# Minibinder substitutions against a SusE domain-containing protein

Target, a SusE outer membrane protein domain-containing protein from Chitinophagaceae: MKSYINRFSFFAVILFLFACEKVENKINYKSGTNPTLTGSTTTVRLEAGEESNVALRLSWTNPNYQFTTGLSSHDVKYTLEIDTLGANFSSSKKYTTAFSKDLSKTYTVGELNGILGNTMRLQLDPRRSYTFQARITSSLGVNTDAVPLVSNIITFTTSPFPPPPKVAVPTGGTLWATGDAFASGWQNPLPSPYSTSQQFTRVSTTKYELTVSMPSGGNYKLIQTQGDWGTQYHMLTGGTWAGGELEKRDADPGFPGPPAAGNYKITVDFQLGVFSVVKL

Starting minibinder, 68 residues: DERKELKKLLKELKKLLKKLKKKGDPAAEIVAVFVQMAKYALADKNLSDSMARNIARFIRRKLKEIES

Here is the predicted structure of the unmutated complex.
Amino acid sequence: MKSYINRFSFFAVILFLFACEKVENKINYKSGTNPTLTGSTTTVRLEAGEESNVALRLSWTNPNYQFTTGLSSHDVKYTLEIDTLGANFSSSKKYTTAFSKDLSKTYTVGELNGILGNTMRLQLDPRRSYTFQARITSSLGVNTDAVPLVSNIITFTTSPFPPPPKVAVPTGGTLWATGDAFASGWQNPLPSPYSTSQQFTRVSTTKYELTVSMPSGGNYKLIQTQGDWGTQYHMLTGGTWAGGELEKRDADPGFPGPPAAGNYKITVDFQLGVFSVVKL
Amino acid sequence: DERKELKKLLKELKKLLKKLKKKGDPAAEIVAVFVQMAKYALADKNLSDSMARNIARFIRRKLKEIES
């Protein structure tokens, strides 16, 4: 009886150790097949006014992750990377997104143009054609990214159009500065001569320039229409008299006037949502 | 109620303008500019409380400078 109890306890400990080891070693990764990535075209048409049209469809294959227990039952995560050709997916502006289970993604003209121009923040010249590279990486685990398998690289060429300006342009194409940073004070409508001397020149669809004498100090706002304060622009927090970000909103702070009297060039870039001021 | 304060200021400016014009005081031209500024601002249906306050503060500061 005493010998039987000791042998039983030792046998139970051995069985427990085998059961634990057996469970822990039953599930081993065996294999997977790298995804194959395919694009619907290598020359992508991006045209303003066609934003809802299909631009590019990407399709890829399931890696079919194999374990000693059979095919994995986990949802496969697919990470898409898009970068400029030649960057080898290492640029600071690389676009990355992920899908769960999905084996394709269709991009409309608006979506893809927005990614290339706005999300990736590329300074794209609309007169130029650019070539991009893309790849898919499959993995297991949302946060662990286990057993990564990288696809082939595809390329596509396109000529993106400018995305919508970051800050809405003046609706009528006119812009004035007014406030106590100018000789006019806070007049609106601006009387002569201020209606001319404080009016910006439109140098492009999204860029406005003003060369003007400023007395020093004070603050100002930008107005689109004489006699209307409601459609103004103001400076975002963190700017200085020399530059910063702006938005279209009736709010404070205004733009600060320069520290010294003189002639200045004020530039507003609505595409990027910034202004700059240079003493001449 | 910053529009109400600017309306009150406009009434004060109109009274001051009338007084200065009767005296032949050269400050009448400057006060006339402030009357016009306040009057046009109040005619703008899109005038916000923030802008009404900014305009009123500017005018009151300039009037104080004229008195000194």

The target site is made almost entirely of loops. It presents Trp186, Trp229, Gln187 and Pro189 among the acidic residues Asp180, Asp228, Asp250 and Asp252. The binder faces it with helix 2, helix 3 and the loop between them. All structures and binding effects here are computed and would need confirming by experiment.

Every substitution is in the binder, and each mutant is compared with the parent, the best design up to that point.

1. Phe58Arg replaces a helix 3 ring that rests against target Asp180, Gly185 and Trp186. The prediction is reduced binding. The mutant cannot be placed reliably, which suggests that a positive charge near Asp180 does not make up for the lost aromatic packing.

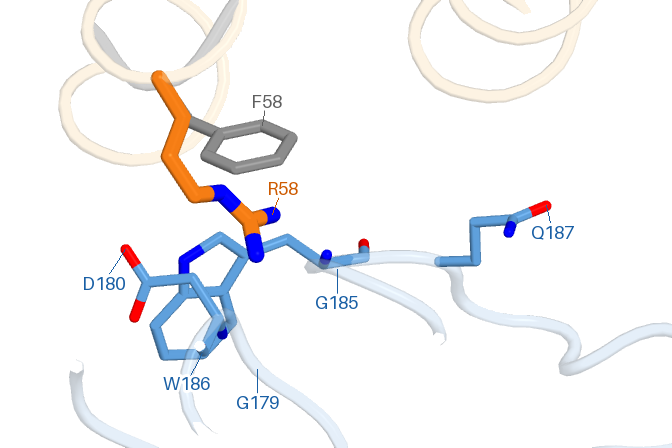
Phe58Arg overlaid on the parent's pose near target Asp180 and Trp186, with the old side chain gray, the new one orange and target residues blue. Here and below, any dashes link polar atoms that lie close in one sampled model; a bond that most other predictions lack is treated as absent in the text.

2. Ile55Val shortens a helix 3 side chain that touches target Trp229. This is a probable impairment of modelled binding. No dependable pose emerges, so even one carbon may matter in filling the space beside the indole ring.

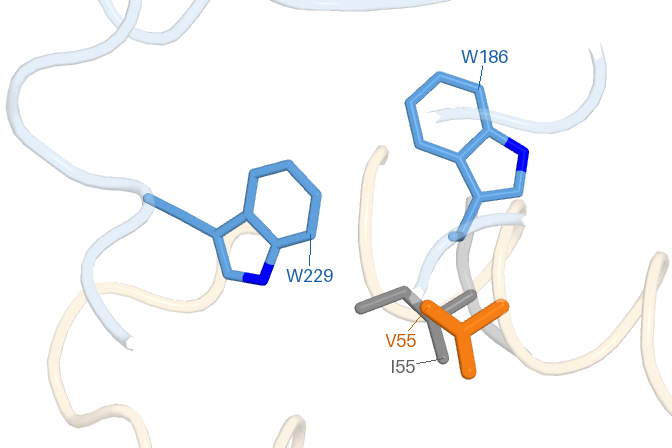
Ile55Val beside target Trp186 and Trp229.

3. Tyr40Asn changes the helix 2 residue lying against target Pro189. The mutant is expected to bind far more avidly than the parent. Asn40 also lies against Pro189, so the contacts do not explain the gain, though a smaller side chain may fit this loop more easily. The substitution is carried forward.

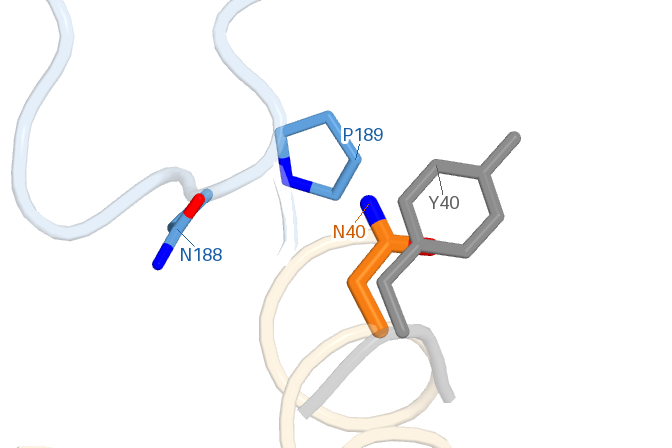
Tyr40Asn beside target Asn188 and Pro189.

4. Ser50Arg replaces a helix 3 serine that hydrogen-bonds to target Asp252. The complex is predicted to form more readily. Arg50 makes salt bridges with target Asp250 and Asp252, hydrogen-bonds to the Asp250 backbone and lies along Ala251 and Asp252. A long, positive side chain plausibly suits this acidic loop. The parent is now Tyr40Asn/Ser50Arg.

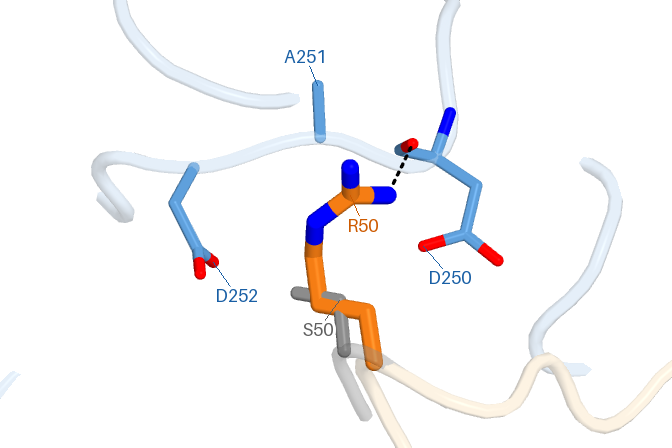
Ser50Arg beside target Asp250, Ala251 and Asp252.

5. Val33Lys puts a charge on helix 2 where valine meets target Gln187. The computed effect on binding is unfavorable. Lys33 finds no lasting partner, and binder Arg50 loses its salt bridge to target Asp250. The compact valine probably sits against Gln187 better than a flexible lysine can.

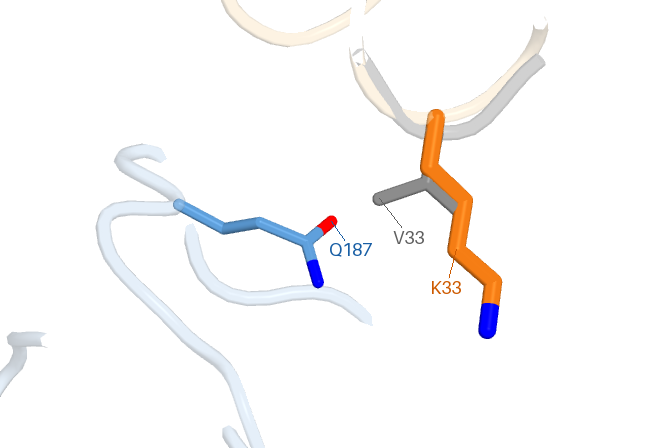
Val33Lys beside target Gln187.

6. Asp44Tyr alters a loop aspartate that hydrogen-bonds to the backbone of target Trp229 and touches target Asp228 despite their like charges. Modelled with the target, the mutant appears a much weaker binder. Its placement is uncertain. Any relief of repulsion seems outweighed by the lost hydrogen bond or the ring's bulk.

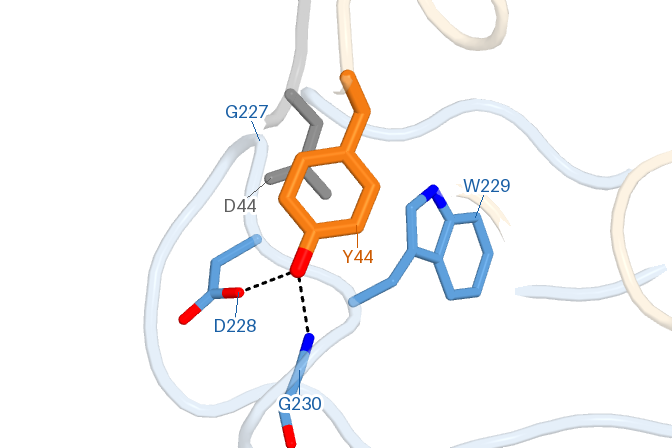
Asp44Tyr beside target Asp228 and Trp229.

7. Phe58Leu puts an aliphatic group in place of the ring contacting target Asp180 and Trp186. The prediction is greatly reduced binding. The mutant has no well-defined pose. Hydrophobicity alone appears insufficient here, and the ring's size and flat face probably matter.

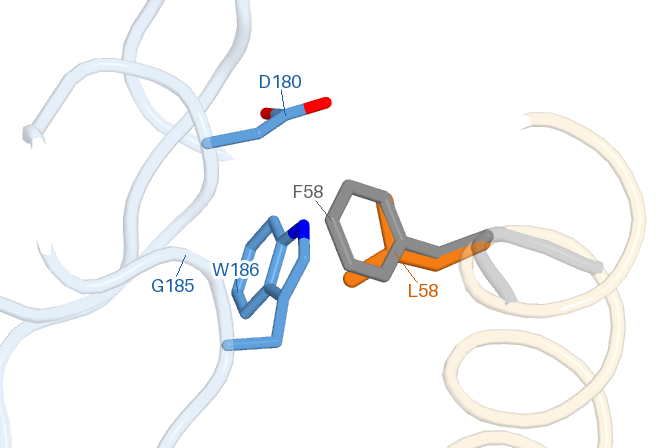
Phe58Leu overlaid on the parent's pose near target Asp180, Gly185 and Trp186.

8. Leu47Glu changes a loop leucine that leans on target Trp229. Modelling points to a severe impairment of binding. No reliable arrangement is found. Glutamate likely gives up nonpolar contact with the tryptophan while bringing negative charge to an already acidic surface.

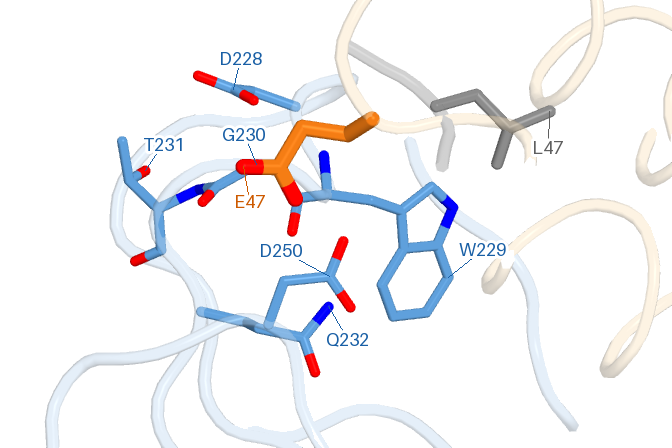
Leu47Glu overlaid on the parent's pose near target Asp228, Trp229 and Asp250.

9. Asp44Glu lengthens the loop residue that touches target Asp228 and bonds to the Trp229 backbone, keeping its charge. The mutant is expected to bind far less avidly than the parent. The binder takes a different pose, with Glu44 hydrogen-bonded to target Thr41. The original backbone contact may depend on aspartate's exact reach.

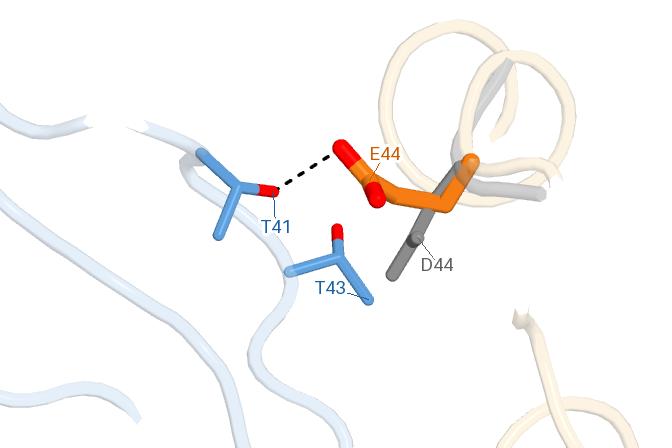
Asp44Glu near target Thr41 and Thr43, with the parent overlaid on the mutant's pose.

10. Arg50Val removes the helix 3 arginine that pairs with target Asp250 and Asp252. The complex is predicted to form about as readily as before. Val50 only grazes those aspartates and Ala251, so the salt bridges appear dispensable. The parent keeps Arg50.

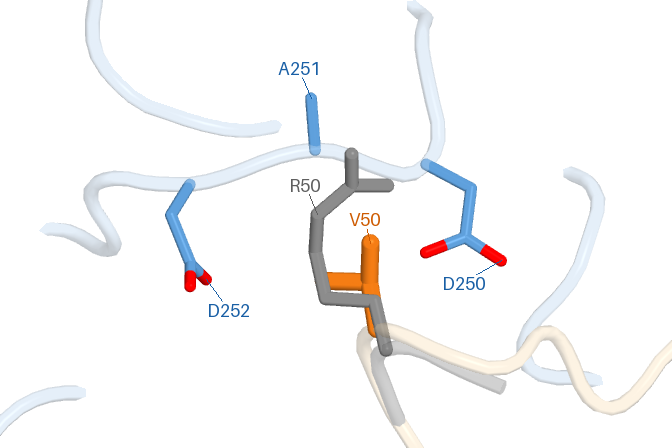
Arg50Val beside target Asp250, Ala251 and Asp252.

11. Arg50Asn exchanges the same salt-bridging arginine for a short, neutral amide. The computed effect on binding is essentially null. Asn50 makes only glancing contact with target Lys221, Asp250, Ala251 and Asp252. Since valine and asparagine both roughly match arginine, the contacts leave its advantage over serine unexplained. Arg50 stays.

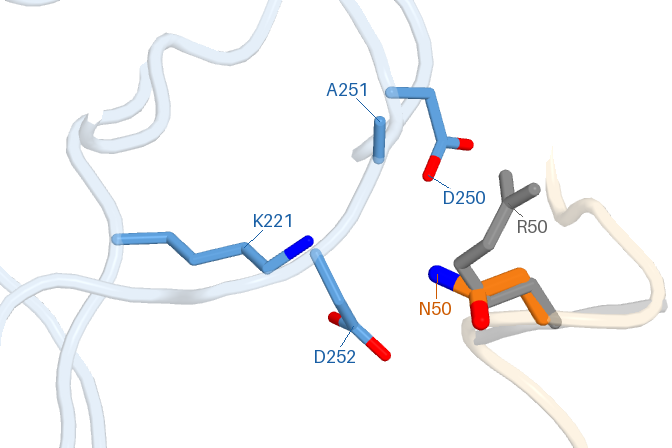
Arg50Asn beside target Lys221, Asp250 and Asp252.

12. Met37Gln puts a polar side chain of similar length on helix 2, where methionine presses against target Trp186. In the modelled complex, the mutant seems a far weaker binder. Its position on the target is unresolved. An amide is probably a poor replacement for a nonpolar thioether against the indole.

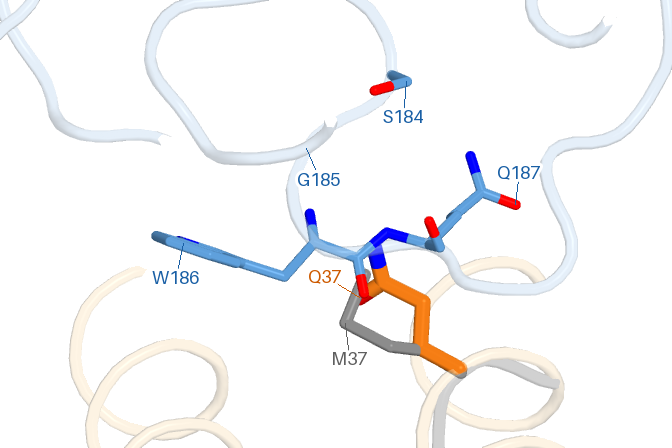
Met37Gln overlaid on the parent's pose near target Trp186 and Gln187.

13. Phe58Glu places an acid where the ring meets target Asp180 and Trp186. The prediction is sharply reduced binding. The pose changes, and Glu58 forms a salt bridge with target Arg128, outside the original site. As with arginine and leucine, the missing ring is the likely cause, perhaps compounded here by repulsion from Asp180.

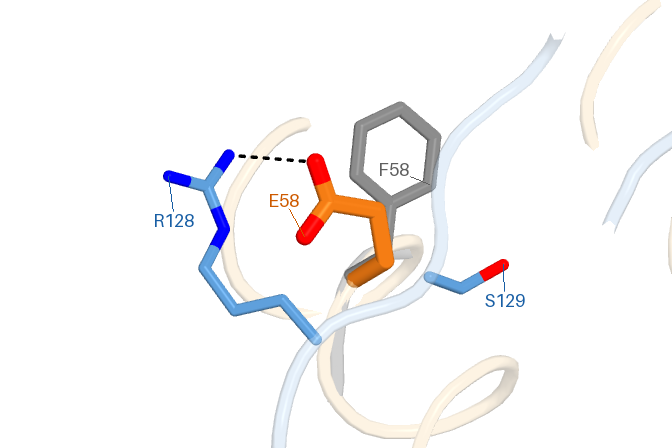
Phe58Glu near target Arg128 and Ser129, with the parent overlaid on the mutant's pose.

14. Asn54Ser shortens a helix 3 residue that hydrogen-bonds to target Asp252. This is a probable impairment of computed binding. Ser54 holds no consistent contact with the target, presumably because it cannot reach the aspartate.

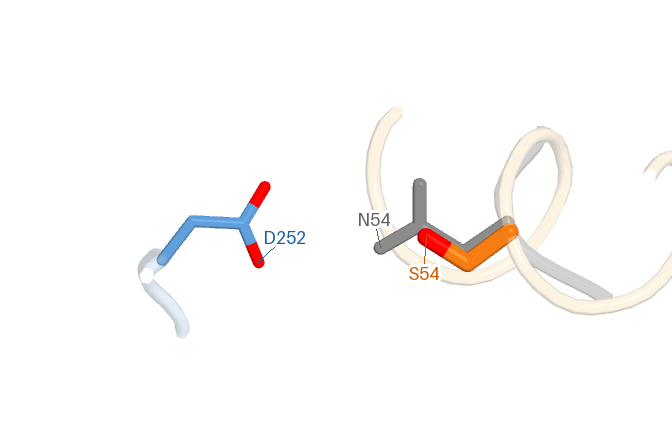
Asn54Ser beside target Asp252.

15. Met37Leu offers target Trp186 a branched hydrophobic side chain in place of methionine. The mutant is expected to bind much less avidly than the parent. It settles into no clear pose. Taken with glutamine, this suggests that the position needs both nonpolar character and a flexible, unbranched shape.

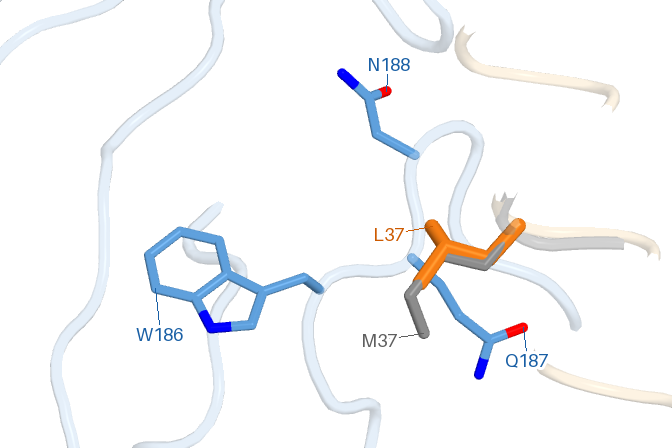
Met37Leu overlaid on the parent's pose near target Trp186, Gln187 and Asn188.

16. Asp44Asn neutralizes the aspartate that sits against target Asp228 and bonds to the Trp229 backbone, keeping its size. The complex is predicted to form far less readily. The binder cannot be positioned with confidence. With tyrosine and glutamate also faring badly, a short carboxylate seems needed, perhaps as a strong, well-placed acceptor for the backbone hydrogen bond.

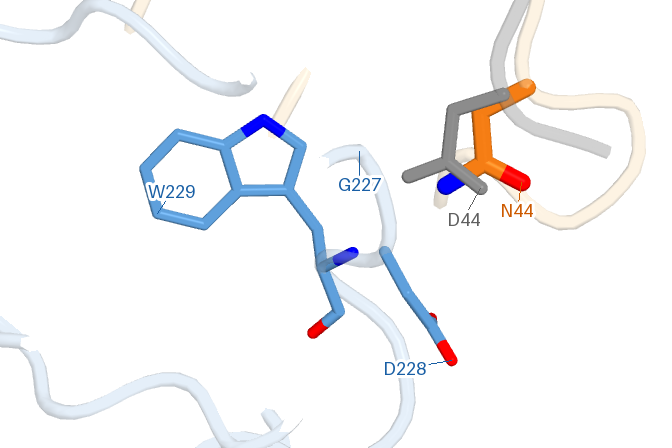
Asp44Asn overlaid on the parent's pose near target Gly227, Asp228 and Trp229.

17. Asn54Arg replaces the asparagine bonded to target Asp252 with a longer, charged residue. The computed effect on binding is favorable. Arg54 forms a salt bridge with Asp252, hydrogen-bonds to target Asn219 and lies against target Trp186. These gains apparently outweigh the nearby positive charge of target Lys221 and the loss of binder Arg50's salt bridge to target Asp250. The substitution is carried forward.

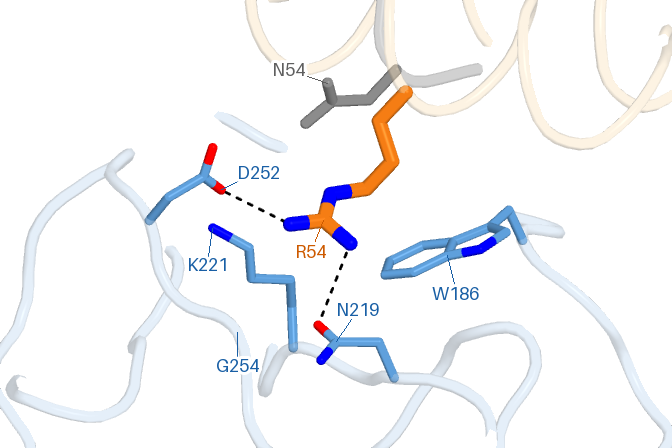
Asn54Arg beside target Trp186, Asn219, Lys221 and Asp252.

The best design overall is Tyr40Asn/Ser50Arg/Asn54Arg. It is predicted to bind far better than the starting design, and its interface is modelled with confidence.

Final sequence: DERKELKKLLKELKKLLKKLKKKGDPAAEIVAVFVQMAKNALADKNLSDRMARRIARFIRRKLKEIES

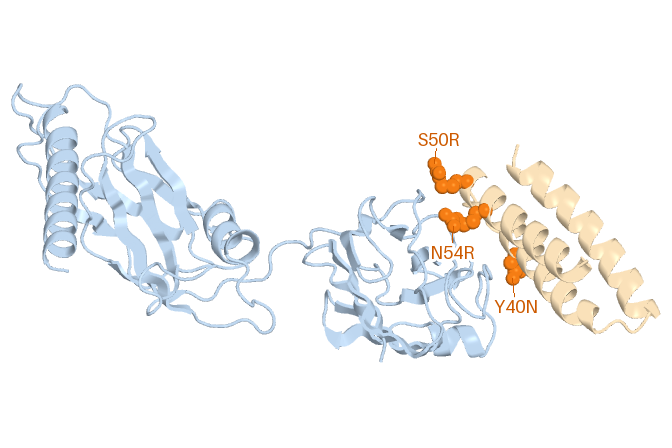
The whole final complex, with the target pale blue, the binder pale orange and the Tyr40Asn/Ser50Arg/Asn54Arg side chains as orange spheres.

Against this target, the predictions favor closely fitted nonpolar cover for the two tryptophans. Target Trp186 takes the binder's flexible Met37 and aromatic Phe58, while target Trp229 takes the aliphatic Leu47 and Ile55. Binder Met51 touches both, though it is untested. In the binder's loop, Asp44 is preferred for the Trp229 backbone even with an acidic neighbor on the target.

Around this core, the predictions favor binder Val33 over lysine against target Gln187, and the small Asn40 over tyrosine against target Pro189. At position 54 they favor arginine, long enough to reach target Asp252, Asn219 and Trp186 together. Position 50 is more tolerant, accepting arginine, valine or asparagine. Binder Asn46, Ser48 and Arg61 add untested polar contacts with target Asp228, Asp250 and Asp180, respectively.

The predictions argue against putting charged or polar residues at the nonpolar positions covering the tryptophans, and against assuming that positive charge helps everywhere on this acidic site. Even the conservative Ile55Val, Met37Leu, Phe58Leu, Asp44Glu and Asp44Asn weaken predicted binding, so the core appears to need the exact shape as well as suitable chemistry.